Engineer: A tryptophan on the target, one of an adjacent pair in a helix, meets two side chains of our nanobody. The target is bacterial chloramphenicol acetyltransferase, with this sequence: MIPGVTVGDGAIIGARSVVAKDVPPYTVVAGNPARPVKKRFDDNITKTLLEICWWDWPLEKIESNIEAIMGADIKALKQTHDEDDGGTTAHRSSC

The nanobody, numbered sequentially rather than by an antibody scheme, starts as: QVQLVESGGGLVQAGGSLRLSCAASGFEDDDYIEAWYRQAPGKEREWVAAILVGYGGPKYADSVKGRFTISRDNAKNTVYLQMNSLKPEDTAVYYCYVLDSGSYWGQGTQVTVSA

Here is the predicted structure of the unmutated complex.
């Protein structure tokens, strides 16, 4: 990987790939040089996951929500996110 | 099918170190989590350290930050827990955990830290 390159959260880098440019979140890249192959989820799901940032949650919260995380159940994840943070922030933030 | 084989537990004096290993097979290359949990006698199981594959660096429980290091050797498909500066309160059965298409647990390895 070239120094200064950013790999977005949830990105997948294919085996034996050479990453020479930033990789967008939730994007599968492969090859030499690596190129986008596909997006993991549609844009609405990806946008919501990046607003929730479940990977920044305390470990216990991640554990309690693991099935929703693995299934990209954004309805469930958003409800859990809003319940924990809704009293202080009603606004989305990027990771 | 995921299979987990743990090793490295034992008896150690306070201030000492141990390295736990969890050899895994049958992993798929999609999303997964690799973690260590522990359970002390009479207490609930707790998450100690985790690798969230594809989501930045490792995570640690506050009680072990700076003392424990989780790492992975991709060539051996093995997850390690390096435990330094061990304390009697670290005494527990340590479990390897992998989340792939399902949840998989190792059988546990006993770590005992004597004063």

How do they fit together?

Analyst: Every structure and outcome here is a computed expectation, and real binding may differ. That tryptophan is target Trp55, and the binder's Leu52 and Tyr55, both in CDR2, lie against it. The site combines a largely hydrophobic helical surface, including Leu59, Ile66 and Met70, with a loop around Asp9 and Gly10.

Engineer: The first trial puts arginine in place of Gly54 and leucine in place of Gly57 in the binder. What happens?

Analyst: Gly54 makes a backbone hydrogen bond with target Gly10, while Gly57 has no lasting contact. The variant comes out behind in the prediction, with no reliable placement. Larger side chains may crowd or stiffen CDR2, but either substitution could be responsible.

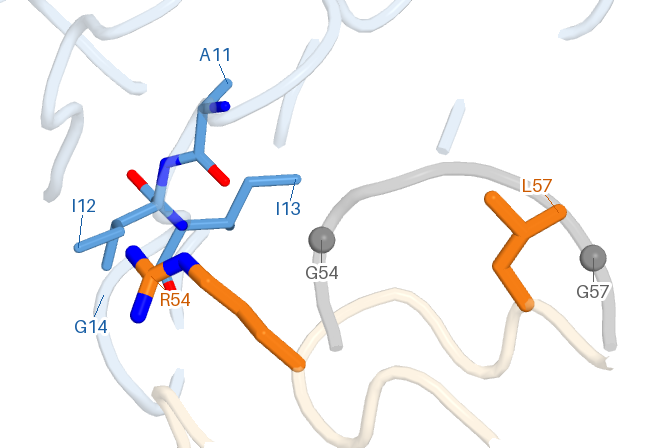
Arginine at 54 and leucine at 57 overlaid on the earlier pose near target Ala11, Ile12 and Ile13, with old side chains gray, new ones orange and target residues blue. These views use one predicted model apiece and draw its polar contacts as dashes; the text follows the consensus of the predictions, so the two can differ.

Engineer: What about leucine in place of Lys59?

Analyst: The lysine hydrogen-bonds to the backbone of target Trp55 and Trp57. Leucine comes out behind, and the docking becomes uncertain. Its side chain cannot donate hydrogen bonds, which probably costs the starting design an anchor.

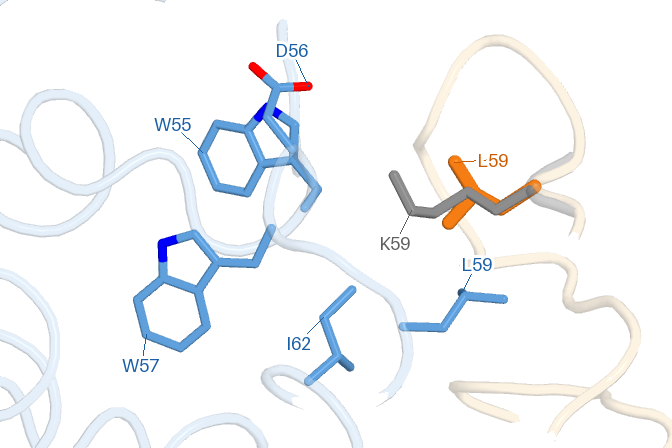
Leucine at 59, superimposed on the earlier pose beside target Trp55, Asp56 and Trp57.

Engineer: And asparagine in place of Asp31, with lysine in place of Gly54?

Analyst: Asp31, in CDR1, has no steady partner, and Gly54 bonds to the target loop. The prediction puts this pair behind. No dependable pose emerges, so the contacts offer no explanation.

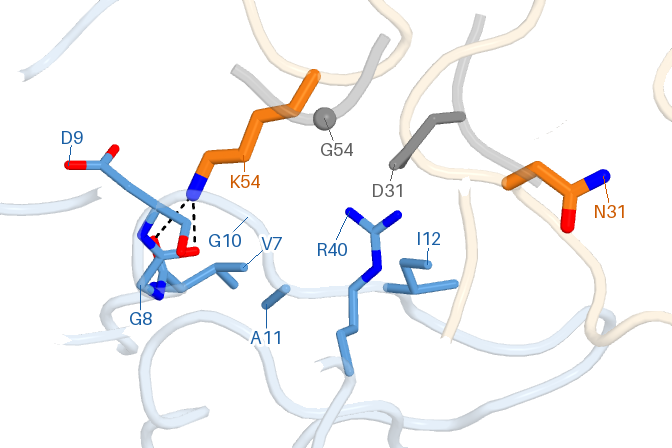
Asparagine at 31 and lysine at 54, with target Asp9, Gly10 and Arg40.

Engineer: Next is isoleucine in place of Leu52.

Analyst: Leu52 rests on target Trp55. Isoleucine falls behind, without a settled position on the target. It is similarly hydrophobic but branches closer to the backbone, a shape that may fit poorly in these surroundings.

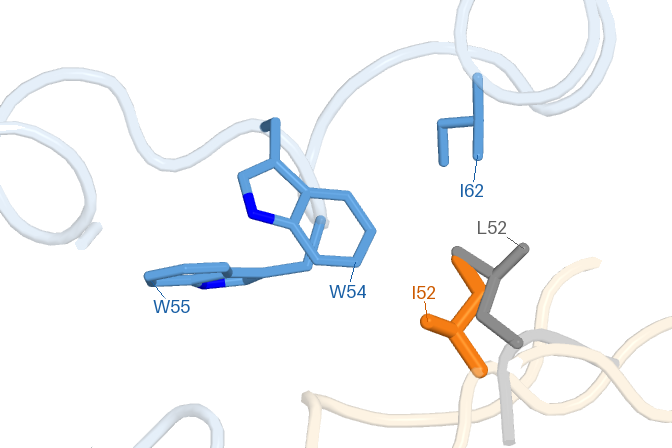
Isoleucine at 52, with target Trp54, Trp55 and Ile62.

Engineer: How about aspartate in place of Gly54 and isoleucine in place of Leu99?

Analyst: Gly54 holds target Gly10, and Leu99, in CDR3, covers target Ile66 and Met70. Together the substitutions come out behind, and the placement is unreliable. An acid near target Asp9 could be unwelcome, or the hydrophobic fit could suffer.

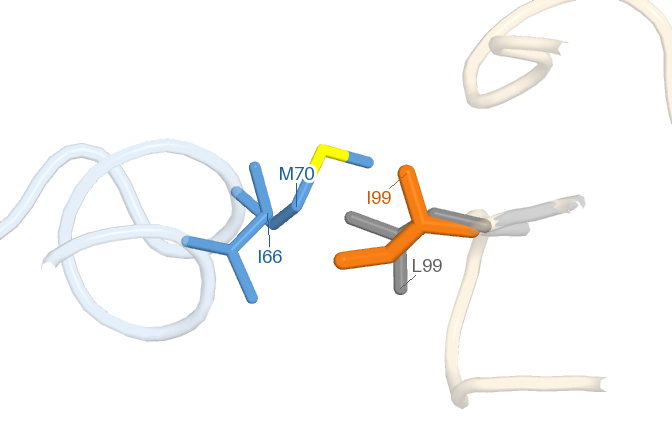
Isoleucine at 99, laid onto the earlier pose by target Ile66 and Met70.

Engineer: Then methionine in place of Leu52, with serine in place of Gly54?

Analyst: The originals contact target Trp55 and Gly10, respectively. This variant trails the incumbent, our best design so far, and its docking is unresolved. Two contact positions change at once, so neither takes the blame alone.

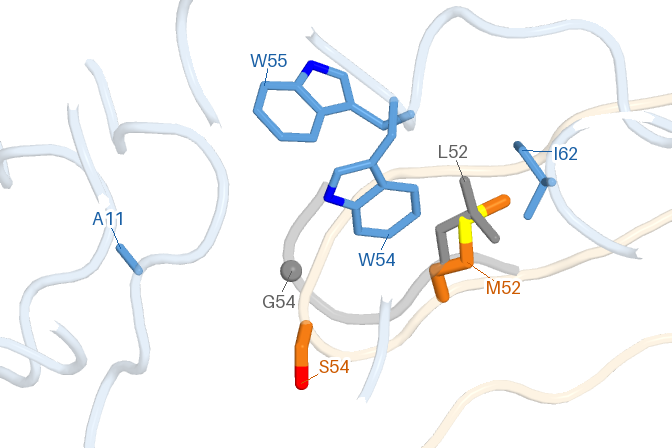
Methionine at 52 and serine at 54, overlaid on the earlier pose near target Ala11, Trp54 and Trp55.

Engineer: What of threonine in place of Glu28 and lysine in place of Gly54?

Analyst: The modelled interface of the starting design involves Gly54 through its bond to target Gly10, and the Glu28 substitution comes in the same trial. The pair comes out behind, with no trustworthy pose. Lysine at 54 is shared with an earlier loss, making it a suspect, though it is not isolated.

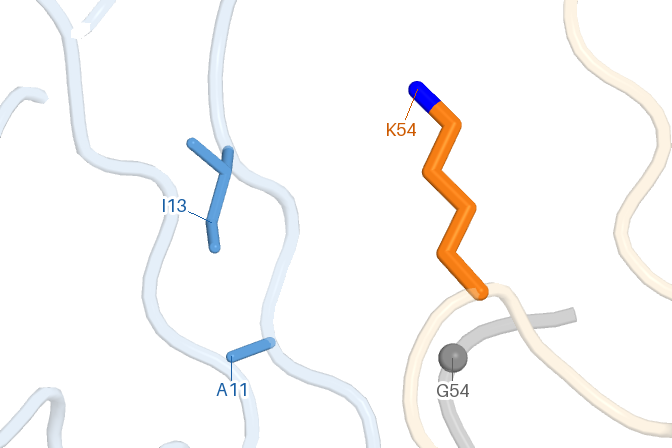
Lysine at 54, superimposed on the earlier pose near target Ala11 and Ile13.

Engineer: Now arginine in place of Tyr32, again with lysine in place of Gly54.

Analyst: Tyr32 just grazes target Met70, and Gly54 has its backbone bond. The result lands behind in the prediction, with the binder's position in doubt. The recurring lysine leaves arginine's own effect unknown.

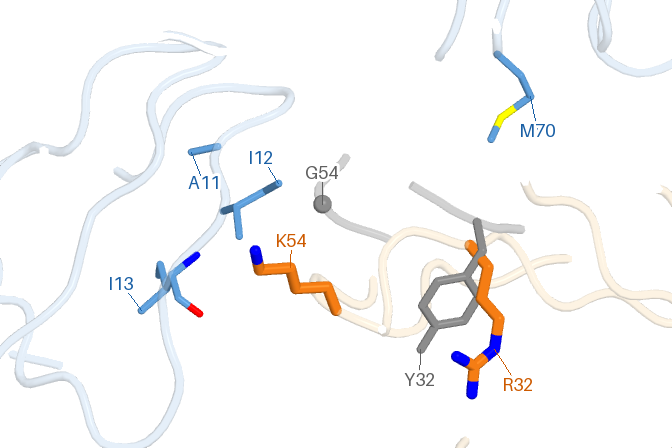
Arginine at 32 and lysine at 54, laid onto the earlier pose with target Ala11, Ile12 and Met70.

Engineer: What does serine in place of Asp30 do?

Analyst: Asp30 has no consistent target contact. Serine comes out ahead in the prediction and joins the incumbent. It only brushes target Ile12 and Arg40, but binder Ile33 now packs against target Leu59 and Ile62, and the backbone of binder Gly56 hydrogen-bonds to target Asp9. Removing a charge from the acidic CDR1 may let the loops settle more closely.

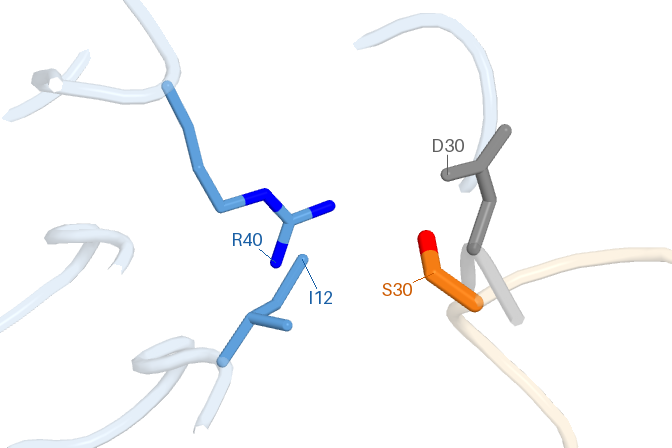
Serine at 30, with target Ile12 and Arg40.

Engineer: From there, valine in place of Gly54 and histidine in place of Gly56?

Analyst: These glycines bond through their backbones to target Gly10 and Asp9. Replacing both puts the design behind, without a convincing pose. The bulkier pair may distort the turn that presents those bonds.

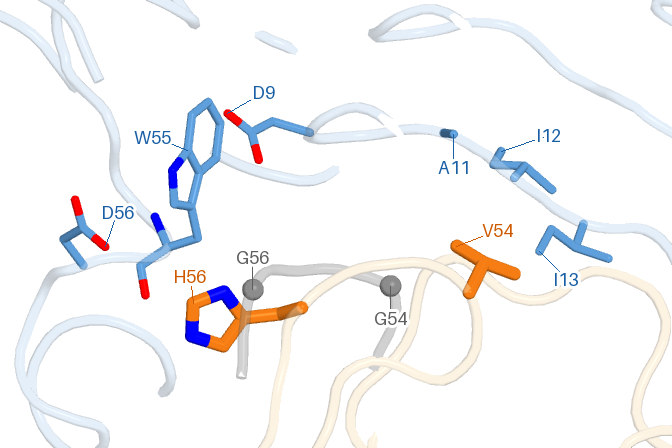
Valine at 54 and histidine at 56, with target Asp9, Ala11 and Trp55.

Engineer: What about tyrosine in place of Ala50 and isoleucine in place of Leu52?

Analyst: Ala50 touches target Leu59, and Leu52 now lies against target Trp55 and Ile62. The pair comes out far ahead and is carried forward. Tyr50 packs against Leu59, and Ile52 meets both target Trp54 and Trp55. Binder Asp31 gains contact with target Met70, while binder Lys59 loses its bond to target Trp57.

The ring plausibly covers more hydrophobic surface than alanine. Isoleucine alone loses in the starting design, so its fit may depend on Tyr50 or Ser30, but tyrosine's contribution is not isolated.

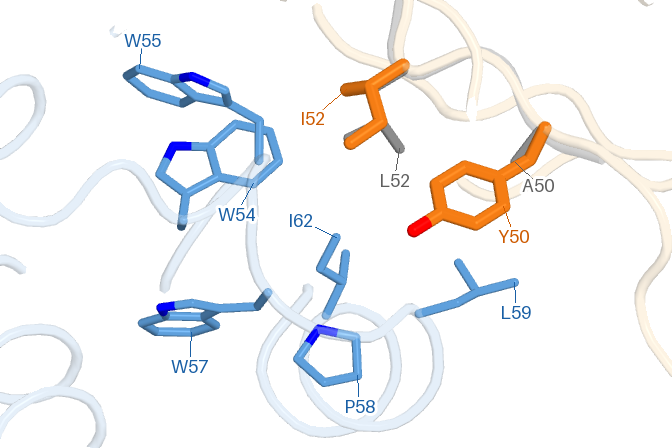
Tyrosine at 50 and isoleucine at 52, with target Trp54, Trp55 and Leu59.

Engineer: And methionine in place of Asp100?

Analyst: Asp100 skims target Ile66 and Met70. The prediction is about level, so the incumbent stays. Methionine makes the same marginal contacts, suggesting that this position is too peripheral for extra hydrophobicity to help.

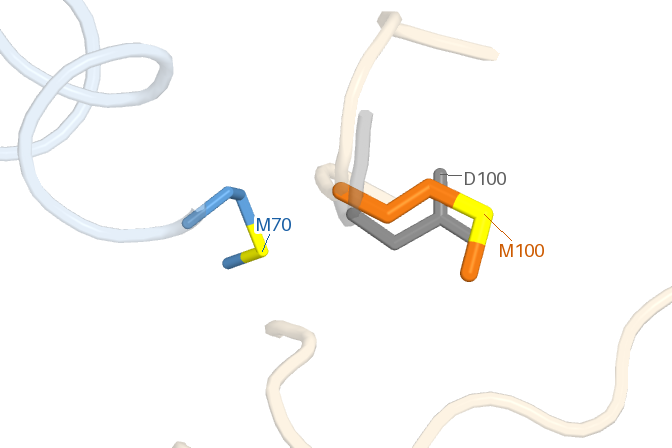
Methionine at 100, with target Met70.

Engineer: How does asparagine in place of Gly54 fare?

Analyst: The glycine still has its backbone bond to target Gly10. Asparagine comes out ahead and is kept. It preserves the bond and also packs against Gly10, although binder Gly56 loses its bond to target Asp9. Asparagine tolerates many backbone shapes typical of glycine, so it may add contact while preserving the turn.

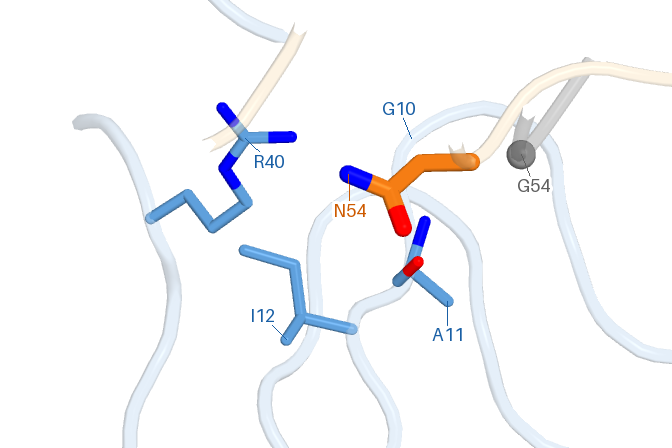
Asparagine at 54, with target Gly10, Ala11, Ile12 and Arg40.

Engineer: Next come arginine in place of Tyr97 and threonine in place of Asp100.

Analyst: Tyr97 hydrogen-bonds to target Glu63, and Asp100 lightly touches target Ile66 and Met70. This pair moves ahead in the prediction, becoming the incumbent. Arg97 forms a salt bridge with Glu63, while Thr100 remains marginal. Binder Tyr37 loses its bond to Glu63, and binder Gly56 regains its bond to target Asp9. Charge pairing is a plausible reason, though threonine may contribute too.

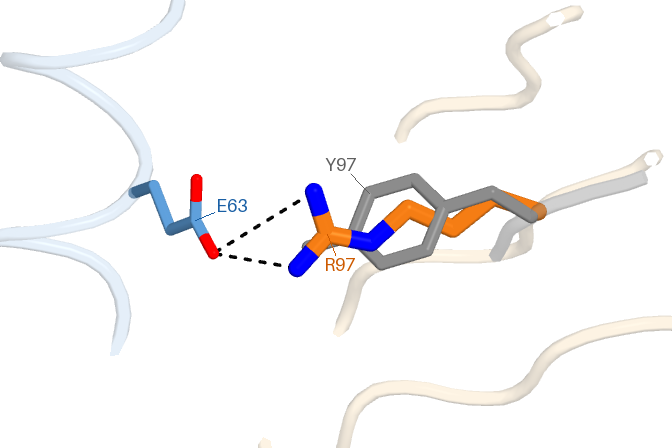
Arginine at 97, with target Glu63.

Engineer: What about alanine in place of Gly56?

Analyst: Gly56 bonds to target Asp9 through its backbone. The two designs finish roughly even, and glycine stays. Alanine keeps that bond, so there seems to be room for a methyl group but little to gain from it.

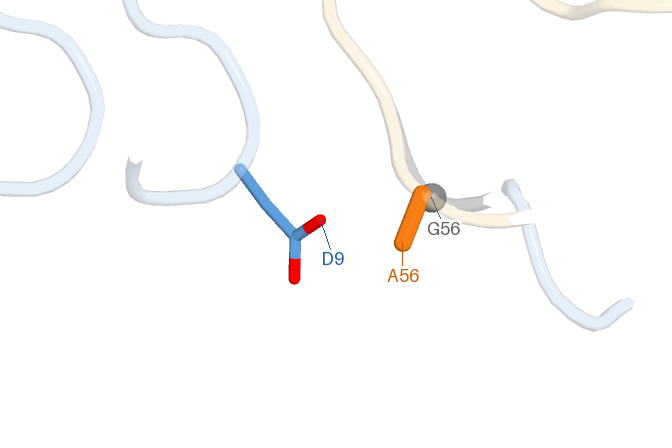
Alanine at 56, with target Asp9.

Engineer: And lysine in place of Asn54, with tyrosine in place of Arg97?

Analyst: Asn54 bonds to and packs against target Gly10, and Arg97 pairs with target Glu63. The variant comes out far behind. Lys54 retains the backbone bond but packs against target Ile12 instead. Binder Tyr97 and Tyr37 both hydrogen-bond to Glu63, and the salt bridge is gone. Losing either that charge pair or the close fit at Gly10 could explain the drop.

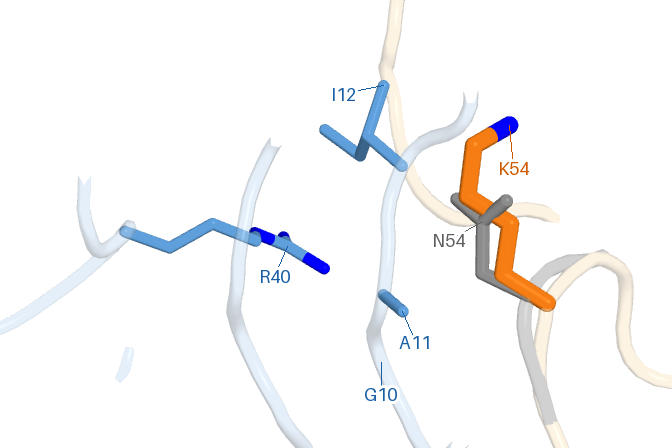
Lysine at 54, with target Gly10, Ile12 and Arg40.

Engineer: Then aspartate in place of Tyr55 and aspartate in place of Lys59?

Analyst: Binder Tyr55 nestles among target Asp9, Gly10, Tyr26, Trp54 and Trp55, hydrogen-bonding to Tyr26. Lys59 by now only grazes target Trp55 and Asp56. The prediction leaves this variant far behind, with no credible docking. It removes a well-connected ring and brings acids near target Asp9 and Asp56, and both effects probably hurt.

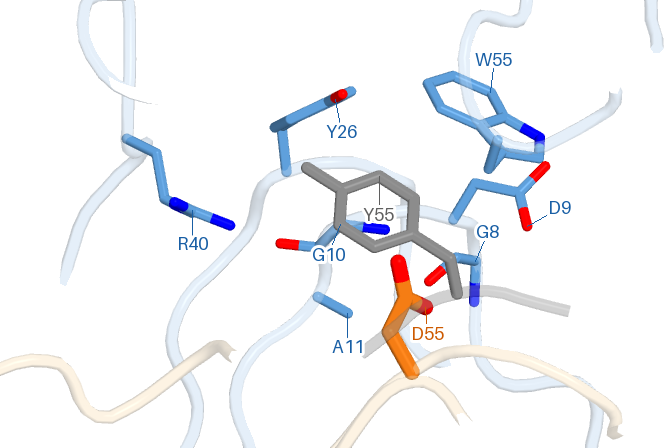
Aspartate at 55, overlaid on the earlier pose among target Asp9, Gly10, Tyr26 and Trp55.

Engineer: What happens with aspartate in place of Asn54?

Analyst: Asn54 supplies both packing and a backbone bond at target Gly10. Aspartate comes out far behind in the prediction. The bond survives, but the packing disappears. Since the two side chains are nearly the same size, charge is the likely cause, perhaps through repulsion from target Asp9 or the cost of shedding water.

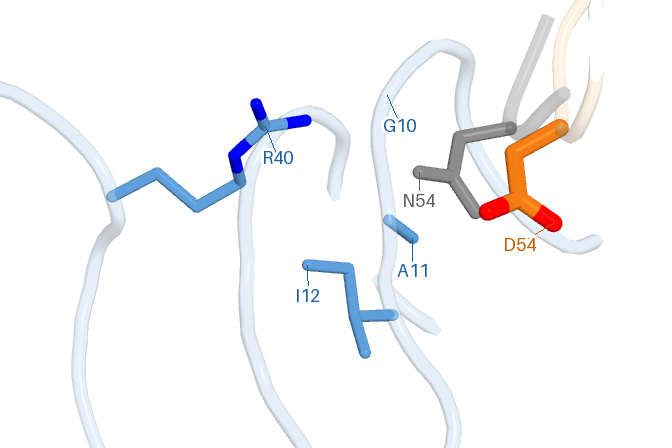
Aspartate at 54, with target Gly10, Ala11, Ile12 and Arg40.

Engineer: Which design is best overall?

Analyst: The one carrying Ser30, Tyr50, Ile52, Asn54, Arg97 and Thr100. It comes out far ahead of the start, with a confidently predicted interface. Its sequence is: QVQLVESGGGLVQAGGSLRLSCAASGFEDSDYIEAWYRQAPGKEREWVAYIIVNYGGPKYADSVKGRFTISRDNAKNTVYLQMNSLKPEDTAVYYCRVLTSGSYWGQGTQVTVSA

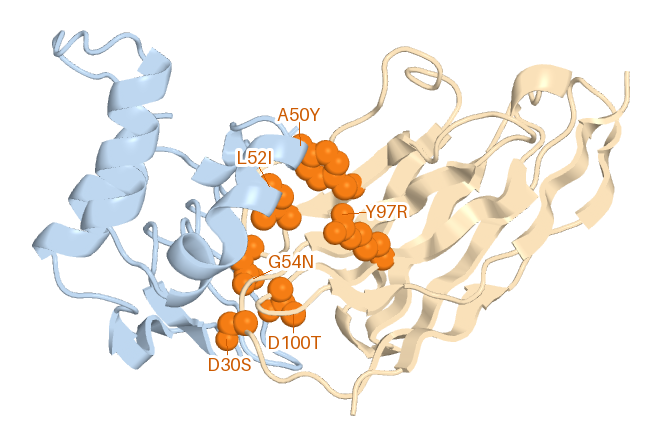
The final complex, with the target pale blue, the binder pale orange and the side chains that differ from the start as orange spheres.

Engineer: So what does this target want from a binder?

Analyst: The predictions favor hydrophobic cover over its helices: binder Trp47 and Tyr50 on target Leu59, Ile52 on the two tryptophans, and Leu99 on Ile66. Binder Tyr55 bridges those tryptophans and the target's loop residues. Beside it, they favor neutral asparagine at 54 and a small residue at 56, with backbone bonds to target Gly10 and Asp9.

Complementary charges complete the modelled interface, with binder Arg97 opposite target Glu63 and binder Asp31 opposite target Arg40. Serine is preferred to aspartate at 30, while added hydrophobicity at 100 brings little.

The predictions argue against charge at 54, clearly for aspartate and less directly for lysine and arginine, and against acids at 55 and 59 together. They also caution against leucine at 59 where lysine supplies hydrogen bonds, and against judging isoleucine at 52 apart from its neighbors.